# Shaping a nanobody against a Bacillales acetyl-CoA acetyltransferase

Target sequence, possibly one domain of the enzyme: MGIQAGMQQRVLYQADNQYVQNLKSVRHHLHNVCRQHVNQLVQVQTMDGQIVTGRILGCDRGLFYLGVQQHGGQRAFFGSSDEAILTLVLYELLVITLLYT

Starting nanobody: QVQLVESGGGMVQPGGSLRLSCAASGFTFGDYIMAWVRRAPGKGPEWVSTIIANLGTTYYADSVKGRFTISRDNAKNTLYLQMNSLKPEDTALYYCARGRRKLVNPRGVDYDYWGQGTQVTVSS

The site lies mostly on target strands, around L57 to Y65 and E83 to T87. The binder's CDR1 meets target R61, CDR2 covers target Y65, and CDR3 runs alongside target A84 to T87. Numbering is sequential along each chain and follows no antibody scheme. All structures and binding outcomes here are computed predictions, not measurements.

Each mutant is made from, and compared with, the current lead, initially the starting nanobody.

## Along CDR3

Binder L103 rests on target A84 and L86, while binder N105 grazes target E83 and A84. Is L103I + N105R a better, worse or equivalent binder?

Better, as predicted, and it becomes the current lead. I103 keeps the same partners and R105 only brushes target A84, so the contacts do not explain the gain.

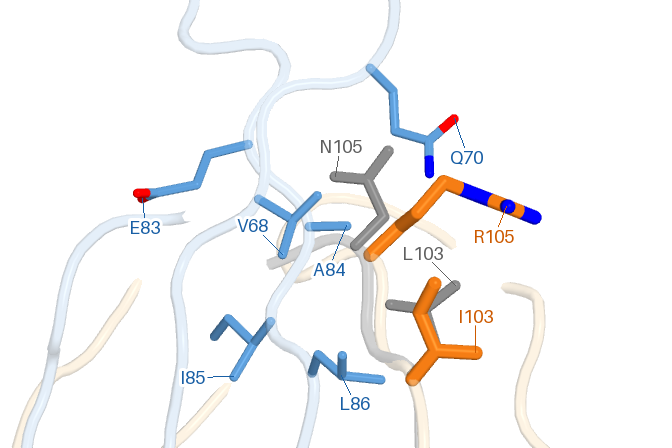
L103I + N105R near target E83 to L86, with old side chains gray, new ones orange and target residues blue. The close-ups each come from a single predicted structure, whose polar contacts are dashed; some don't hold up in repeat predictions, and the text doesn't count them.

Binder D112 has no lasting contact with the target. Should we expect D112E to improve binding?

Yes, improvement is expected, and the mutation is kept. The longer acid makes no steady contact either, leaving the cause unclear.

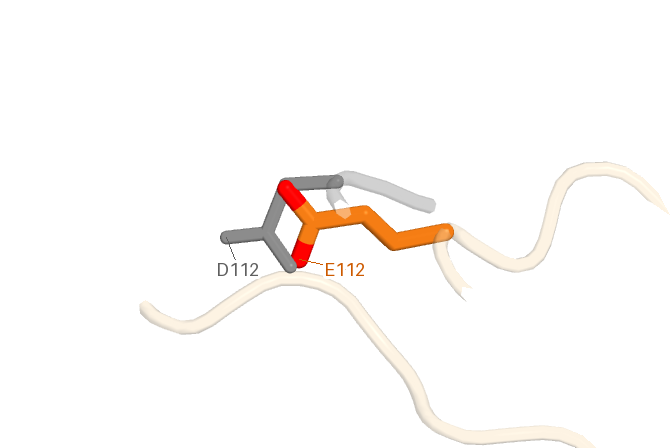
D112E, with no target residue near enough to draw.

Binder I103 lies against target A84 and L86. Does the reversion I103L make the nanobody stickier?

No, it is modelled as about equally sticky, and I103 stays. Leucine covers the same residues, which suggests that N105R supplies the earlier pair's gain.

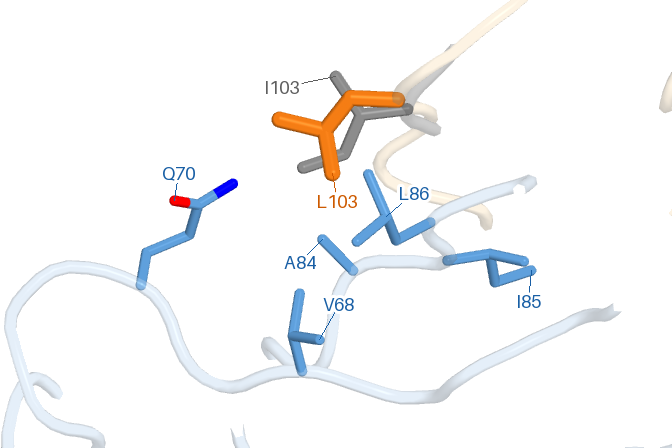
I103L beside target A84, I85 and L86.

## CDR2 and the middle of CDR3

Binder A53 sits against target D60 and Y65, and binder L55 covers target G58, C59, D60 and Y65. Is A53N + L55Y positive, negative or null for affinity?

Negative, the prediction suggests. N53 only skims target C59, D60 and Y65, and Y55 loses steady contact. New contacts elsewhere, including a hydrogen bond from binder Y59 to target E83, do not compensate. One or both larger side chains probably fit this patch poorly.

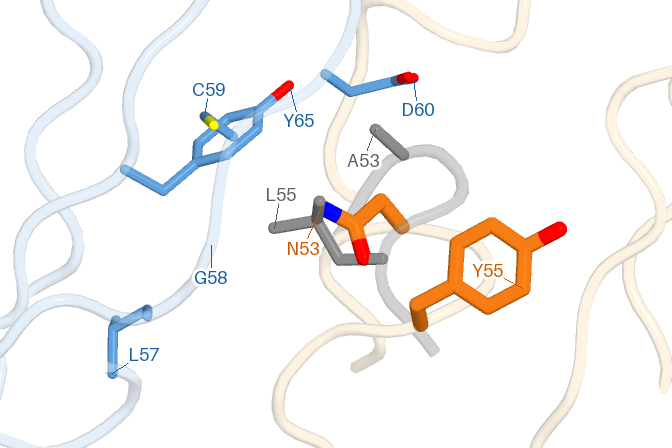
A53N + L55Y near target L57 to D60 and Y65.

Binder V104 shares a backbone hydrogen bond with target I85. Does V104W raise binding?

It doesn't; predicted binding falls sharply. No reliable bound arrangement emerges. Tryptophan's bulk may keep the two backbones too far apart to pair.

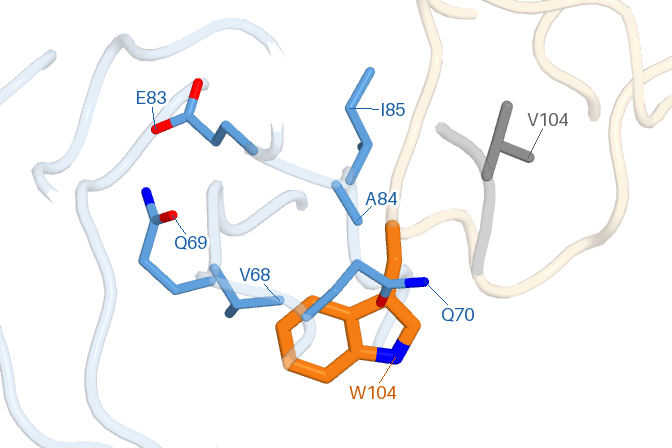
V104W laid onto the earlier design's pose, near target V68 to Q70 and E83 to I85.

Binder R101 lightly touches target L63 and T87, and binder P106 rests on target A84 and I85. Is R101N + P106R better, worse or equivalent?

Far worse in the prediction. The binder cannot be placed with confidence. Losing proline's rigidity, losing the arginine at 101, or both could unsettle CDR3.

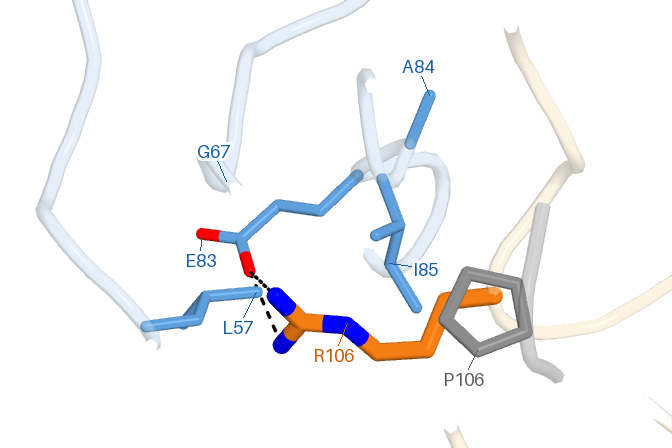
P106R near target E83, A84 and I85.

Binder L55 covers target G58 to D60 and Y65, while binder I103 meets target A84 and L86. Should we expect improvement from L55S + I103N?

No, expect a steep decline. The modelled complex is too uncertain to read. Both mutations replace hydrophobic side chains with polar ones, probably giving up favorable burial.

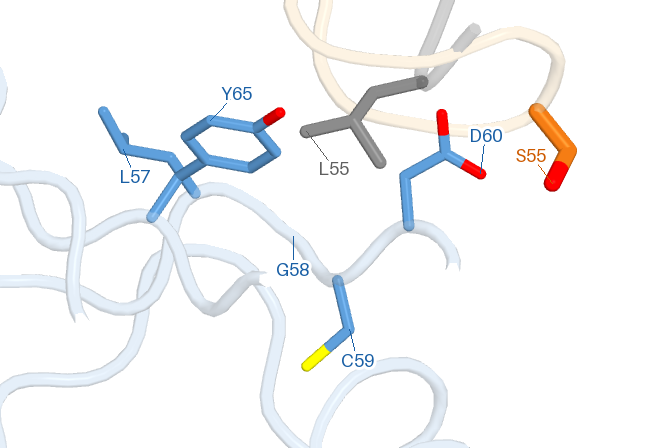
L55S beside target G58, C59 and Y65.

## CDR1 and the first half of CDR3

Binder D31 forms a salt bridge with target R61 and leans on target L63; binder R101 grazes target L63 and T87. Does D31K + R101I make the nanobody stickier?

No, it is predicted to be far less sticky, with no dependable placement on the target. Lysine could repel target R61, though the loss of binder R101 may also matter.

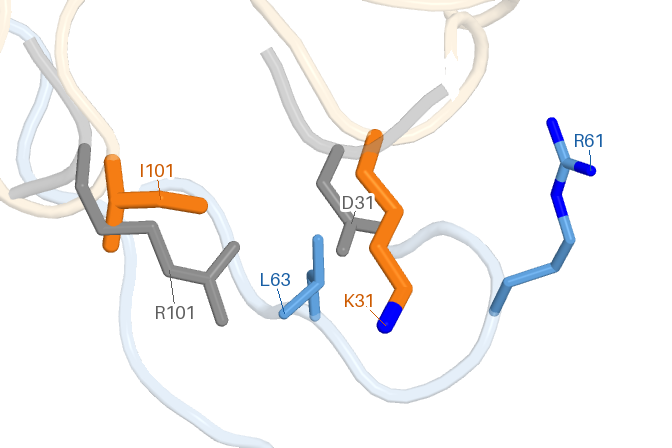
D31K + R101I near target R61 and L63.

Binder D31 pairs with target R61 and touches target L63, while binder I33 rests on target I85. How does D31N + I33L rate for affinity?

Strongly negative, by the computation. N31 still touches target L63 and now hydrogen-bonds to target R61, and L33 still meets target I85. A neutral hydrogen bond may be a poor substitute for the salt bridge, but I33L could share the blame.

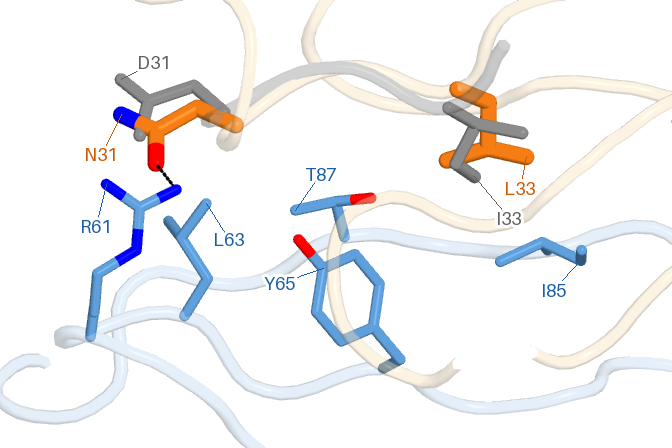
D31N + I33L with target R61, L63 and I85.

Binder K102 lies against target L86 and pairs its backbone with target T87. Does K102L raise binding?

It doesn't; it lowers predicted binding. Both contacts survive, so they offer no explanation. This position may prefer a polar side chain.

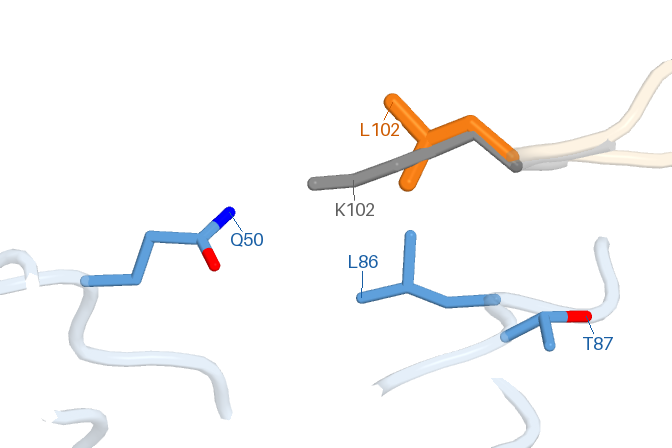
K102L near target Q50, L86 and T87.

Binder R101 makes only glancing contact with target L63 and T87. Is R101L alone better, worse or equivalent?

A far worse binder is predicted. L101 retains just a light touch on target T87. So small a contact change hardly explains the drop, and arginine may instead support the loop's shape or charge balance. Its loss could also contribute to the declines of both earlier mutants that replace it.

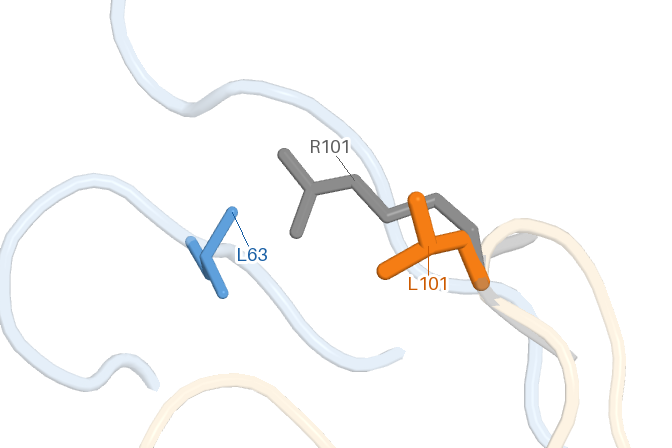
R101L beside target L63.

## CDR2 and its neighboring loops

Binder T57 just reaches target L57, and binder K102 contacts target L86 and the backbone of target T87. Should we expect T57I + K102D to improve binding?

Yes, a gain is expected, and both mutations join the current lead. Binder I57 now nestles against target L57. D102 keeps the backbone bond but leaves target L86, and binder R105 eases away from target Q70. The added hydrophobic contact is a plausible cause, although neither mutation is tested alone.

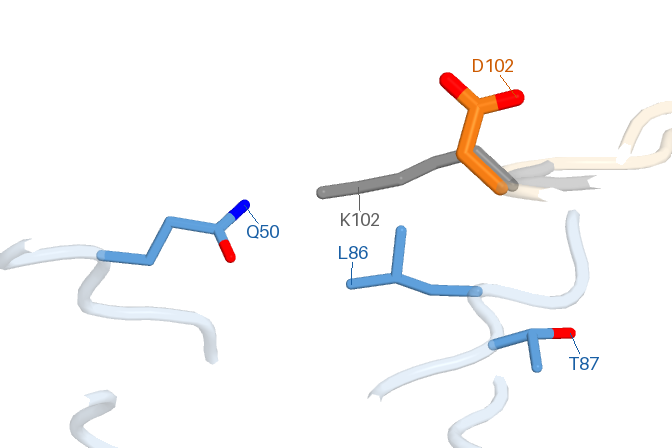
K102D near target Q50, L86 and T87.

Binder N54 brushes target D60. Does N54Y make the nanobody stickier?

No, it is modelled as less sticky. The ring lies against target D60, R61 and L63, but the backbone of binder G30 loses its hydrogen bond to target R61. The added bulk may disturb that arginine.

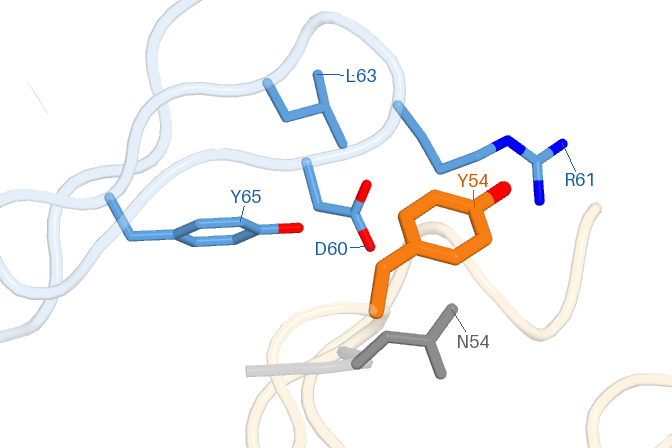
N54Y among target D60, R61, L63 and Y65.

Binder I52 spans target Y65 and I85, while binder R105 skims target Q70, E83 and A84. Is I52Y + R105H positive, negative or null for affinity?

Strongly negative in the prediction, with no trustworthy bound structure. Tyrosine may crowd the center of the interface, and histidine may forfeit the apparent benefit of R105.

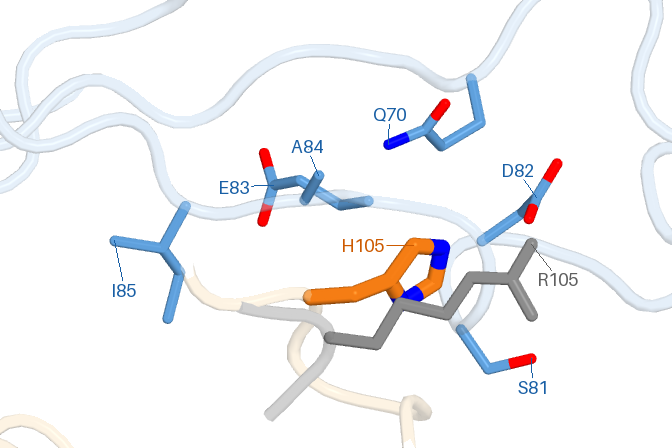
R105H near target Q70 and S81 to I85.

Binder N54 only grazes target D60. Does N54S raise binding?

It doesn't; predicted binding is flat, and N54 stays. Serine hydrogen-bonds to target D60, perhaps gaining no more than it gives up in bonds to water.

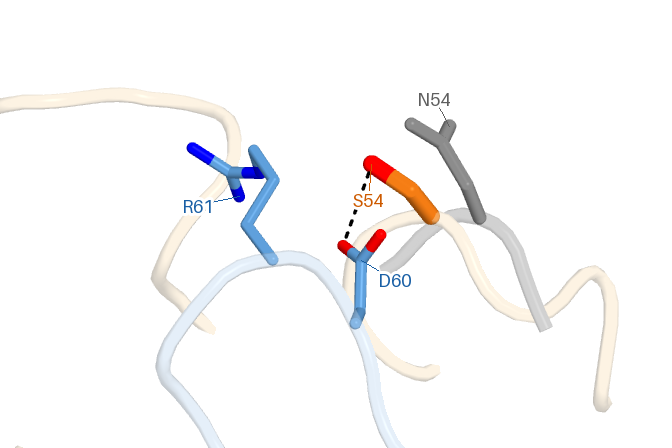
N54S beside target D60 and R61.

Binder I103 rests on target A84 and L86. Is I103V better, worse or equivalent?

Equivalent, as computed, so the current lead stands. Valine touches target A84, I85 and L86 only lightly, while binder R105 settles against target Q70. These shifts may offset each other.

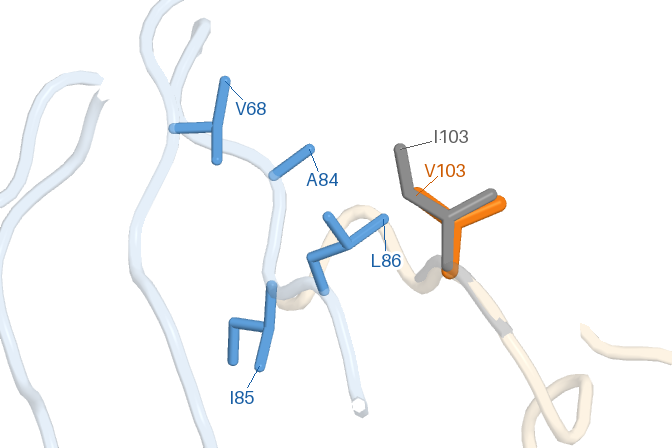
I103V near target V68 and A84 to L86.

Binder D31 holds its salt bridge to target R61 and contacts target L63, and binder I57 lies on target L57. Should we expect improvement from D31E + I57D?

No, expect a large decline. E31 keeps target L63 but loses the salt bridge, and D57 scarcely reaches target L57. Binder G30 also loses its bond to target R61, and binder A53 leaves target Y65. Glutamate may be too long for the charge pair, and aspartate probably suits a leucine neighbor poorly; their effects cannot be separated.

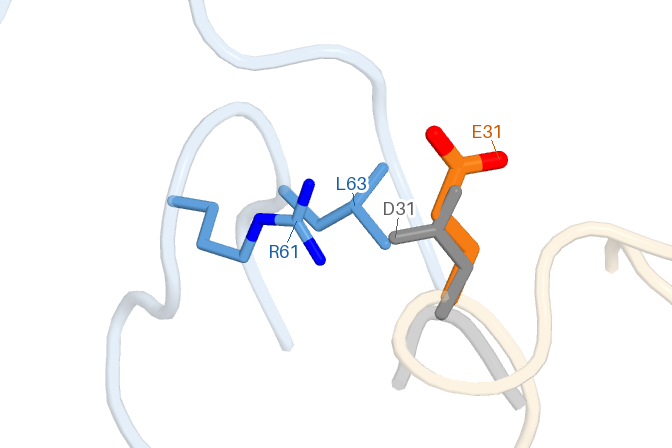
D31E beside target R61 and L63.

## The whole interface

The best design carries T57I + K102D + L103I + N105R + D112E. It is predicted to bind far better than the start, with moderate confidence in its modelled interface.

Final sequence: QVQLVESGGGMVQPGGSLRLSCAASGFTFGDYIMAWVRRAPGKGPEWVSTIIANLGITYYADSVKGRFTISRDNAKNTLYLQMNSLKPEDTALYYCARGRRDIVRPRGVDYEYWGQGTQVTVSS

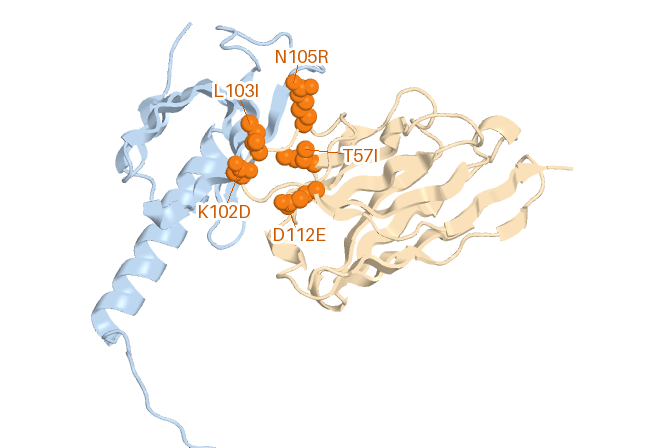
The final complex, with the target pale blue, the binder pale orange and side chains that differ from the start as orange spheres.

The predictions favor a binder that holds target R61 through D31 and the backbone of G30, and pairs its backbone at 102 and 104 with target T87 and I85. Between these anchors they favor compact hydrophobic side chains: binder I52, A53 and L55 around target Y65, binder I57 on target L57, and binder I33 and P106 joining Y59 on target I85.

In the binder, position 103 accepts leucine, isoleucine or valine, 54 accepts asparagine or serine, and 102 seems to suit a charged residue. R101, E112 and probably R105 are favored despite little direct contact. The predictions discourage large aromatics at 54 and 104 and leucine at 101 or 102. On the weaker evidence of paired mutations, they also discourage replacing D31 or P106, enlarging 52, 53 or 55, and putting small polar or acidic side chains on the hydrophobic contacts.